The binder covered a largely hydrophobic surface of a DUF4864 domain-containing protein from Rhodobacterales. There, helices rich in aromatic residues met a strand and its following loop, with charged side chains around the rim.

Target sequence: MRFLKILAIVAVMNPLVAQAQVGDQARAYGALERTVLGQMEAFRDGDLTAAFEFASDDIQRYFGSPEVFGMMVARGFSMVVDPEDVTFLDNRPEGRSVWQKVLVKSKSGESFVLDYELVPDSEGWKINAVLPVPASGLSA

Starting minibinder, 67 residues: MEEKRKKMEEIIEEAEKILPDMEFSRFELYSFAKLYLKRKEKSGGEITVEEFVKAFKKFMEEVEKNQ

Backbone model:
Amino acid sequence: MRFLKILAIVAVMNPLVAQAQVGDQARAYGALERTVLGQMEAFRDGDLTAAFEFASDDIQRYFGSPEVFGMMVARGFSMVVDPEDVTFLDNRPEGRSVWQKVLVKSKSGESFVLDYELVPDSEGWKINAVLPVPASGLSA
Amino acid sequence: MEEKRKKMEEIIEEAEKILPDMEFSRFELYSFAKLYLKRKEKSGGEITVEEFVKAFKKFMEEVEKNQ
């Protein structure tokens, strides 16, 4: 019994990717993480209307509909539609935006580092861009 | 703001016309444009469609090396 608890504690003690920073930073970035995960859950559920609502007003205006948006995301970022695992990495402010790096493991076992731009609005945070991270960007 | 948005959209549309048969989605191009043009605006540099396309190709090539 005690060794099973120690084993579980050791698994919890390796929170290298889930816990990086202090309370003030976690407060601001907790909302960012929930936004990204919320959109991924909407994609996983096939709820394109909900996924589209996580996108910024600019994205919504540019792509015009949940169906067009969902098709373009699935084509270019299929790993975010039904990821096997999601890990939040460093983020950085840039003007009114925050860029959040996200490590995504696909169900095929491939890993991708994506850079999400989140922007504030009256309803909270919205996803305004998503880019793959090149090797040179990983060392930054 | 409206003028900057329209300018970005025009650059994306023109870039799509001259990009080679690369495998990408319009969302990737749109996302890159937001980052690239915003940074060029801060530095005060001029942006042509040709320089934008060159930067996008280089970016996507570096991404493929990471895969």

The binder's second helix lay against target residues including I59, Y62, F63, F77 and the strand from N128 to P132. Its first helix reached target D58, R61 and Y62, and its third followed the strand into the loop. All structures and binding outcomes described here were computed, and none should be read as an experimental finding. Each mutant was made from, and compared with, the best design so far, called the incumbent.

## Mutant 1: L35D

Binder L35, in the second helix, rested on target L131. One would expect the L35D mutant to bind about as tightly as the incumbent, and it was not kept. The aspartate gave up that contact and sat near the like charge of target E94, suggesting that the leucine had contributed little.

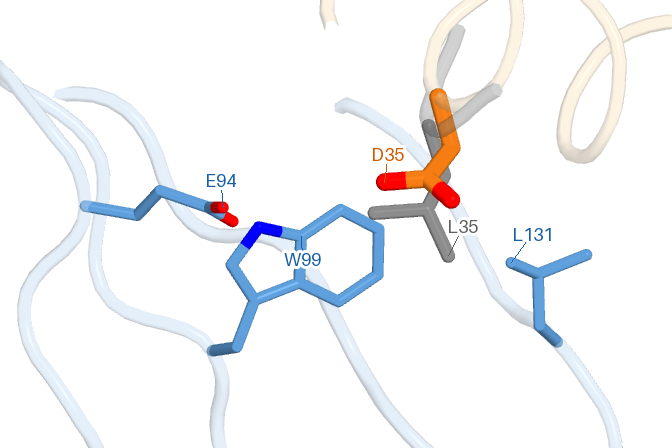
Binder L35D with target E94, W99 and L131; the old side chain is gray, the new one orange and target residues blue. Dashes in these pictures mark polar contacts in a single prediction; the description keeps to bonds found in a majority of the models.

## Mutant 2: E9Q+L35V

Binder E9, in the first helix, formed a salt bridge with target R61 and touched Y62, while binder L35 met target L131. Together the mutations made no clear difference to predicted binding and were dropped. Glutamine retained only the Y62 contact, and valine shifted to target W99. Either the salt bridge was dispensable or the changes offset each other.

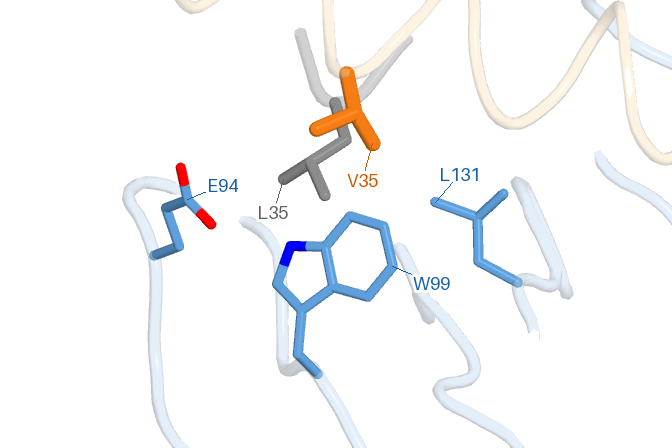
Binder L35V with target E94, W99 and L131.

## Mutant 3: E28M

Binder E28, in the second helix, lay against target G76 and F77. With E28M, predicted binding improved, and the mutant became the incumbent. Methionine kept both contacts and reached target P132. A flexible nonpolar chain probably suited this patch better than a carboxylate, which is costly to remove from water.

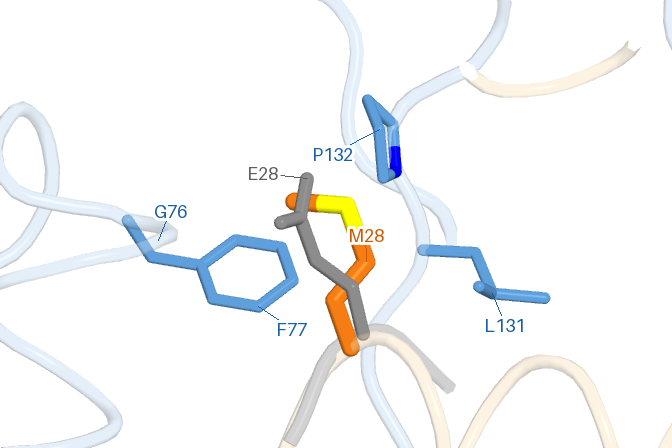
Binder E28M with target G76, F77, L131 and P132.

## Mutant 4: R5K+E9Y+F32L+E62N

Binder R5 lay near target R61, and binder E9 paired with that arginine. Binder F32 grazed target L131, and binder E62 hydrogen-bonded to target S136. One would expect this mutant to bind far more weakly, so the incumbent stayed. Lysine paired with target D58 and leucine settled on L131, but the R61 salt bridge and S136 bond disappeared, and binder F27 left target M72. These losses may have added up, though no mutation could be singled out.

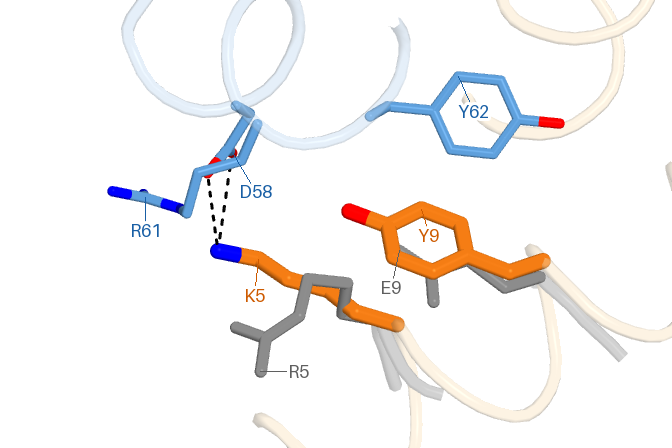
Binder R5K+E9Y with target D58, R61 and Y62.

## Mutant 5: S25F+K34Y+K38H+E62I

Binder S25, in the loop before the second helix, hydrogen-bonded to the backbone of target M72. Binder K34, K38 and E62 made polar links to target N128, E94 and S136, respectively. The mutations made predicted binding far worse and were rejected. No reliable bound arrangement emerged, plausibly because several polar anchors had been replaced at once.

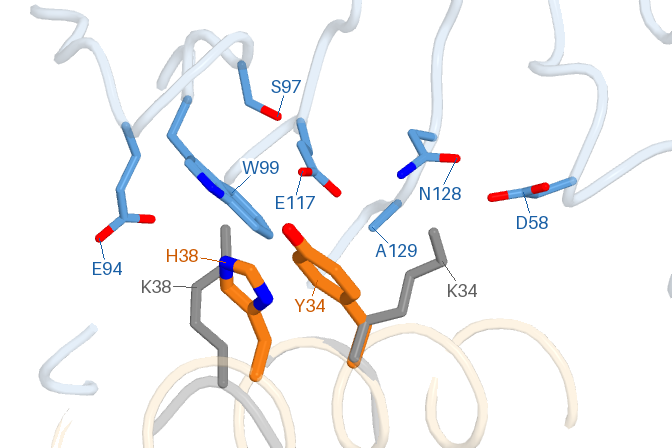
Binder K34Y+K38H, laid onto the earlier design's pose, with target residues including D58, E94, E117 and N128.

## Mutant 6: Y30F+F32Y+K38R+F59Y

Binder Y30 nestled against target I59, Y62 and F63, binder F32 grazed target L131, and binder K38 paired with target E94. In the third helix, binder F59 touched target L131, P132 and L138. Predicted binding improved, and all four mutations were carried forward.

Binder F30 added a contact with target D58, R38 paired with target E117, and Y59 hydrogen-bonded to the backbone of target P132. Binder Y32 remained peripheral. Removing a hydroxyl among nonpolar neighbors and adding one near exposed backbone could both have helped, but neither was tested alone.

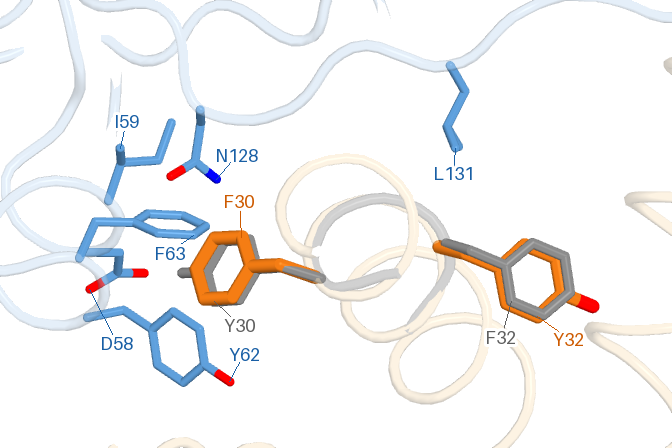
Binder Y30F+F32Y with target D58, I59, Y62, F63, N128 and L131.

## Mutant 7: K34Y

In the incumbent, binder K34 formed a salt bridge with target D58 and leaned on N128. One would expect K34Y to bind far more weakly, and it was discarded. Tyrosine still touched N128 but could not supply the charge. As a single mutation, it pointed to the D58 pairing as important, although the ring's bulk may also have mattered.

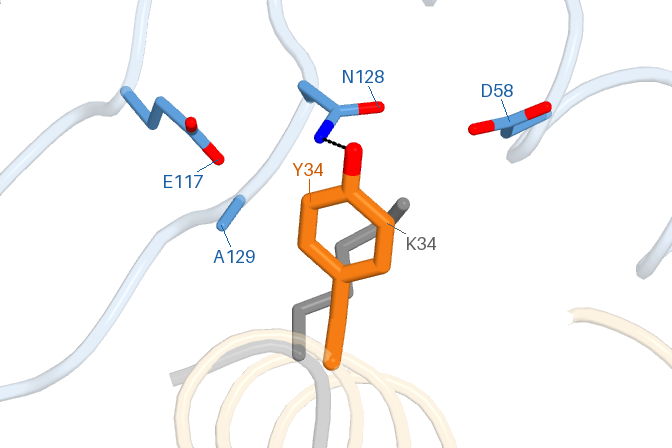
Binder K34Y with target D58, E117, N128 and A129.

## Mutant 8: F24Y+F27G+M28S+S31M

Binder F24 had no lasting target contact, whereas F27 sat among target I59, F63, F69, V73, F77, A129 and V130. Binder M28 covered target F77 and P132, and binder S31 hydrogen-bonded to the backbone of target V130. The mutations made modelled binding far worse and were not retained. Glycine and serine scarcely reached the target, and binder M31 packed broadly but lacked the hydrogen bond. Emptying the hydrophobic center was a likely contributor.

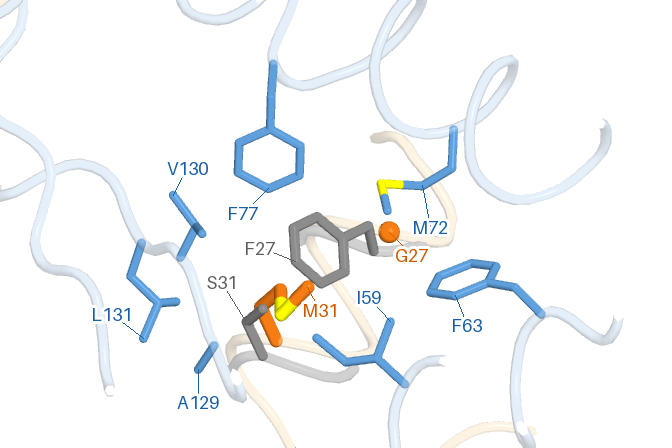
Binder F27G+S31M with target residues including I59, F63, F77 and V130.

## Mutant 9: F27D+S31M

Binder F27 occupied that hydrophobic pocket, with S31 bonded to the target strand beside it. Predicted binding deteriorated sharply, and the incumbent stood. The mutant could not be placed on the target with confidence. Burying a charge and removing the serine hydroxyl would each be expected to carry a cost.

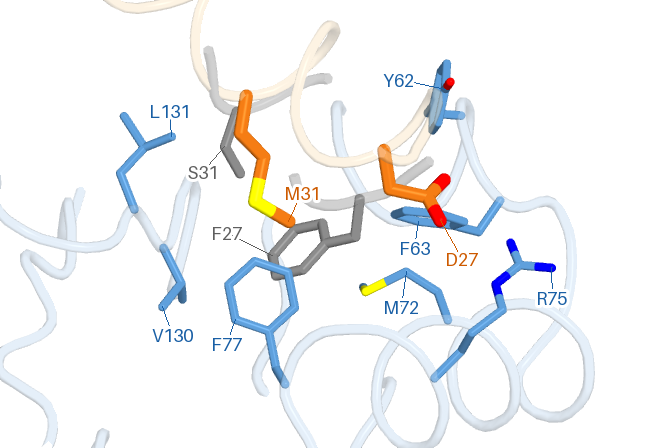
Binder F27D+S31M with target residues including F63, M72, F77 and V130.

## Mutant 10: I11L+L35V

Binder I11, in the first helix, made no consistent target contact, and L35 touched target L131. One would expect this mutant to bind more tightly, and it became the incumbent. Valine now spanned target W99 and L131, while binder L11 stayed off the interface. The wider packing may have helped, but L35V had brought no gain in mutant 2, so the changed background or an indirect effect of I11L could have contributed.

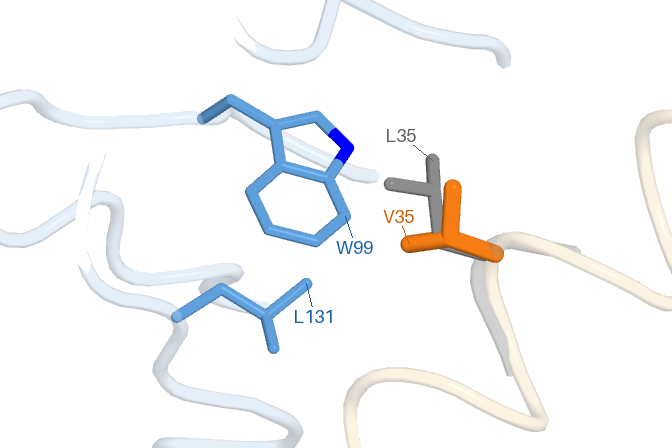
Binder L35V with target W99 and L131.

## Mutant 11: E23D+R26E

Binder E23 lay in a loop without steady target contact, while R26, opening the second helix, rested on target F63 and M72. The pair made predicted binding far worse and was rejected. Glutamate kept both contacts and aspartate gained none, so packing did not explain the result. The charge reversal was one possible influence.

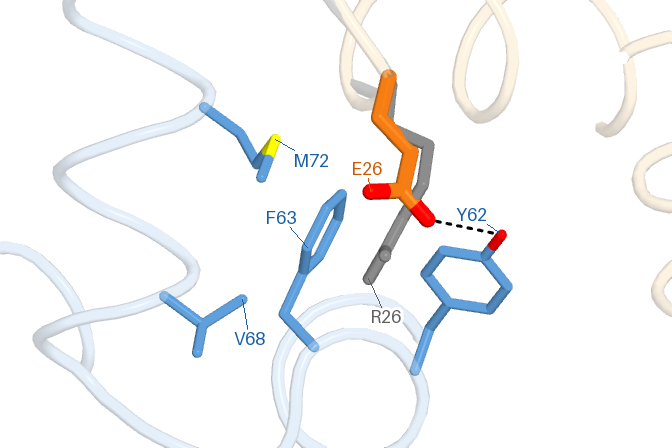
Binder R26E with target Y62, F63, V68 and M72.

## Mutant 12: F24I+R26D+F27Y+S31A

Binder F24 brushed target R75, R26 lay on target F63 and M72, F27 filled the pocket, and S31 bonded to target V130. Predicted binding deteriorated, leaving the incumbent in place. Aspartate and tyrosine preserved most of the packing, but alanine could not make the backbone hydrogen bond. That loss, a hydroxyl in the pocket or the reversed charge might each have played a part.

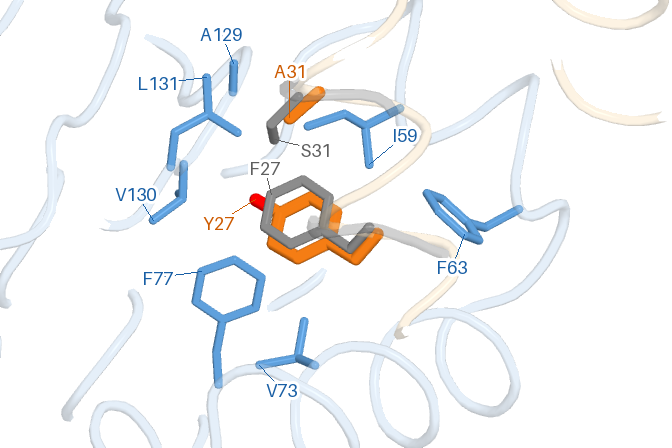
Binder F27Y+S31A with target residues including I59, F63, F77 and V130.

## Mutant 13: L37V

Binder L37, in the second helix, had no persistent contact with the target. One would expect L37V to bind about as tightly as the incumbent, which was retained. Valine also stayed clear of the target, probably explaining the tolerance.

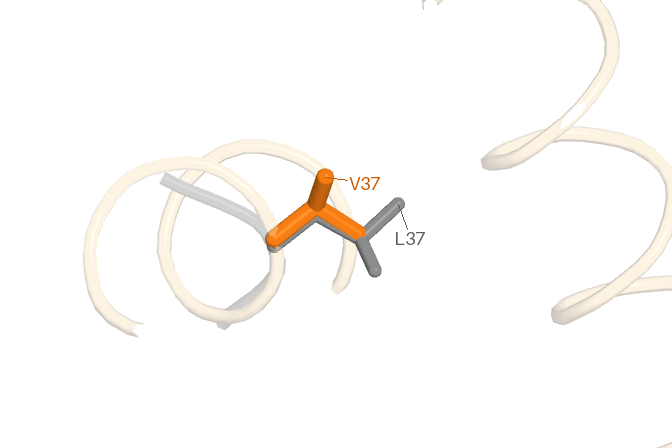
Binder L37V, with no target residue close enough to be drawn.

## Mutant 14: E16K+R26E

Binder E16, in the first helix, lacked a steady partner, and R26 touched target F63 and M72. The mutations left predicted binding about the same and were not adopted. Lysine only grazed target Y62, but binder E26 and E13 both gained hydrogen bonds to it. These may have compensated for losing arginine. The contrast with mutant 11 suggested that the cost of R26E depended on its surroundings.

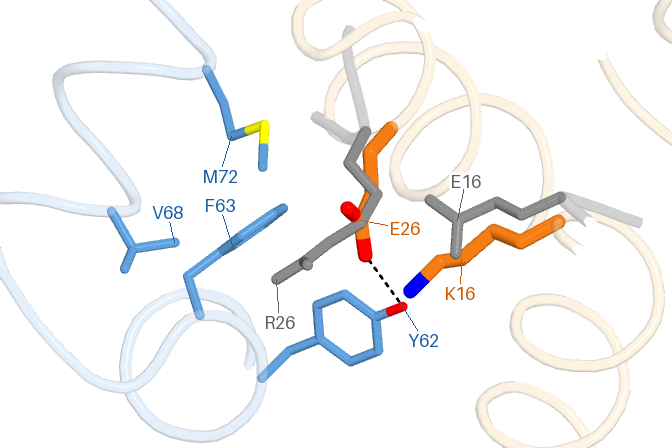
Binder E16K+R26E with target Y62, F63, V68 and M72.

## Mutant 15: R5K+E9V+Y32F+Y59G

Binder R5 and E9 touched target R61 and Y62, respectively. Binder Y32 skimmed target L131, while Y59 packed against it and bonded to the backbone of target P132. Predicted binding declined, and the mutant was set aside. Lysine gained a salt bridge to target D58, but glycine lost both tyrosine contacts, and binder R38 lost a pairing with target E94. Weaker support from the third helix was a plausible, though unisolated, cause.

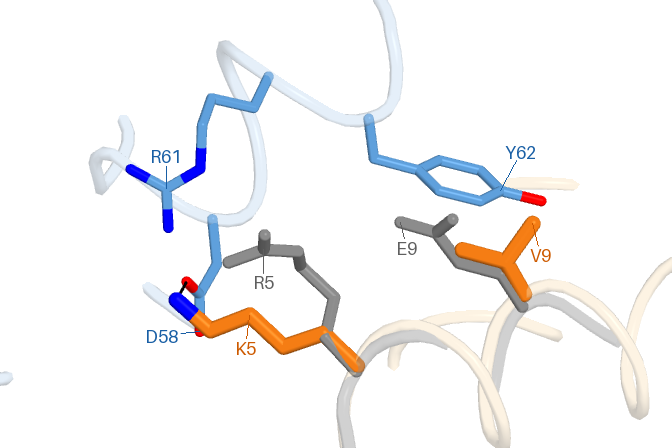
Binder R5K+E9V with target D58, R61 and Y62.

## Mutant 16: R26Y

Binder R26 stretched across target F63 and M72. One would expect R26Y to bind more weakly, so arginine stayed. Tyrosine touched only M72, and binder F27 lost contact with target A129. A rigid ring may have fitted this edge less well than a flexible chain.

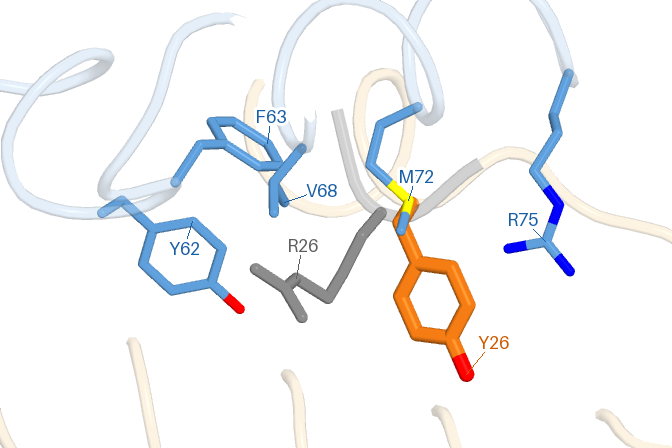
Binder R26Y with target Y62, F63, V68, M72 and R75.

## Mutant 17: M8Q+E23D

Neither binder M8, in the first helix, nor E23 engaged the target steadily. The mutations made no appreciable difference to computed binding and were not kept. Glutamine stayed away, and aspartate just reached target R75. E23D alone therefore seemed unlikely to account for mutant 11.

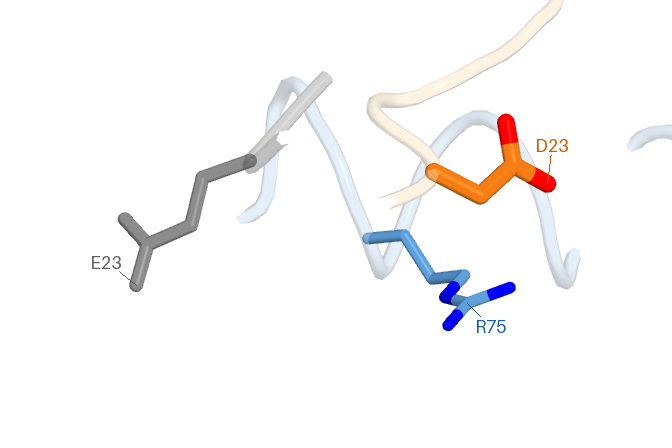
Binder E23D with target R75, the old binder laid onto the new pose.

## Mutant 18: R26L+F30L

Binder R26 contacted target F63 and M72, and binder F30 lay against target D58, I59, Y62 and F63. Predicted binding weakened, and the incumbent remained. Binder L26 kept its contacts, but L30 no longer reached target D58, and F27 lost target F69. The smaller residue at position 30 may have loosened the central packing, although R26L could have shared responsibility.

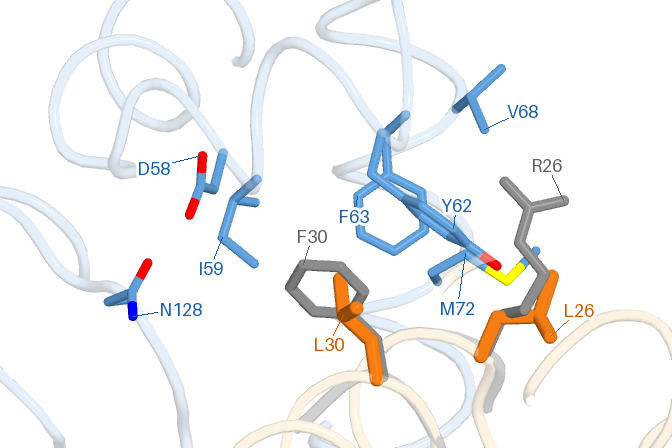
Binder R26L+F30L with target residues including D58, I59, Y62, F63 and M72.

## Mutant 19: S25L+S31Y+K34R+N66W

Binder S25, S31 and N66 all hydrogen-bonded to target backbone: the serines at M72 and V130, the asparagine at V133 and A135. Binder K34 paired with target D58. One would expect this mutant to bind far more weakly, and it was rejected.

Those bonds vanished and the binder shifted, its first helix losing contact with target Y62. Arginine turned to target N128, and tyrosine and tryptophan found new hydrophobic contacts. The added bulk apparently could not replace the polar interactions that had positioned the binder.

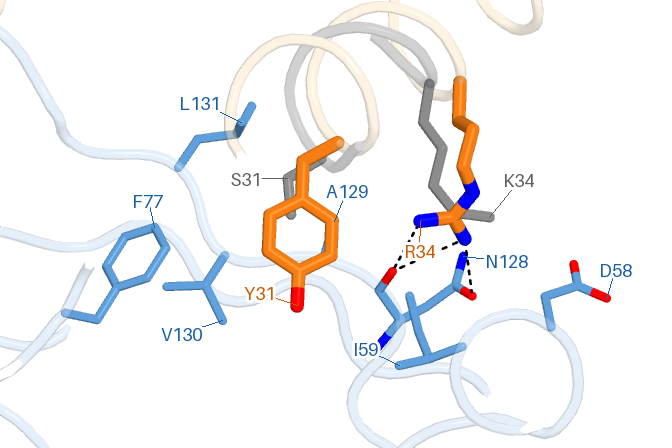
Binder S31Y+K34R with target residues including D58, F77, N128 and V130.

## What the target favored

The best design was mutant 10, carrying I11L+E28M+Y30F+F32Y+L35V+K38R+F59Y. It was predicted to bind far better than the start, with a confidently modelled interface.

Final sequence: MEEKRKKMEELIEEAEKILPDMEFSRFMLFSYAKVYLRRKEKSGGEITVEEFVKAFKKYMEEVEKNQ

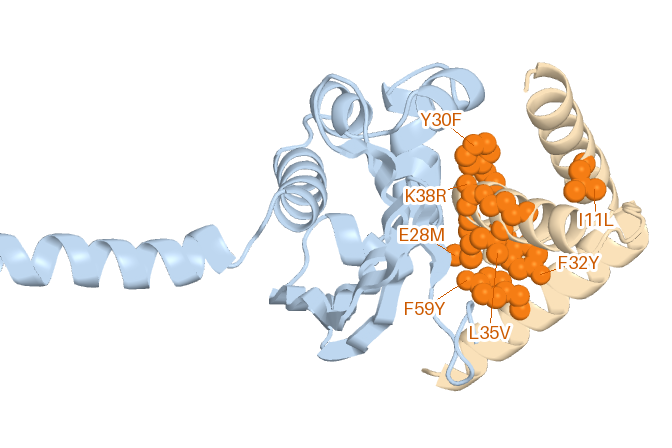
The final complex, with the target pale blue, the binder pale orange and side chains that differ from the start as orange spheres.

The predictions favored a nonpolar center on the binder's second helix: phenylalanine at 27 in the pocket, phenylalanine at 30 beside it, and methionine at 28 over target F77 and P132, the only gain isolated by a single mutation. Around that center, they favored side chains able to hydrogen-bond to target backbone, namely binder S25, S31, Y59 and N66, though this evidence came from combined mutations. At the rim, the preferred design placed binder K34 against target D58, R38 near target E94 and E117, and V35 on target W99 and L131. Arginine was the safest choice at binder position 26.

Binder positions 8, 35 and 37 appeared tolerant. The predictions disfavored mutants that emptied or charged the pocket, put tyrosine at binder position 26 or 34, removed the side chain at 59, or traded the two small serines for bulky residues.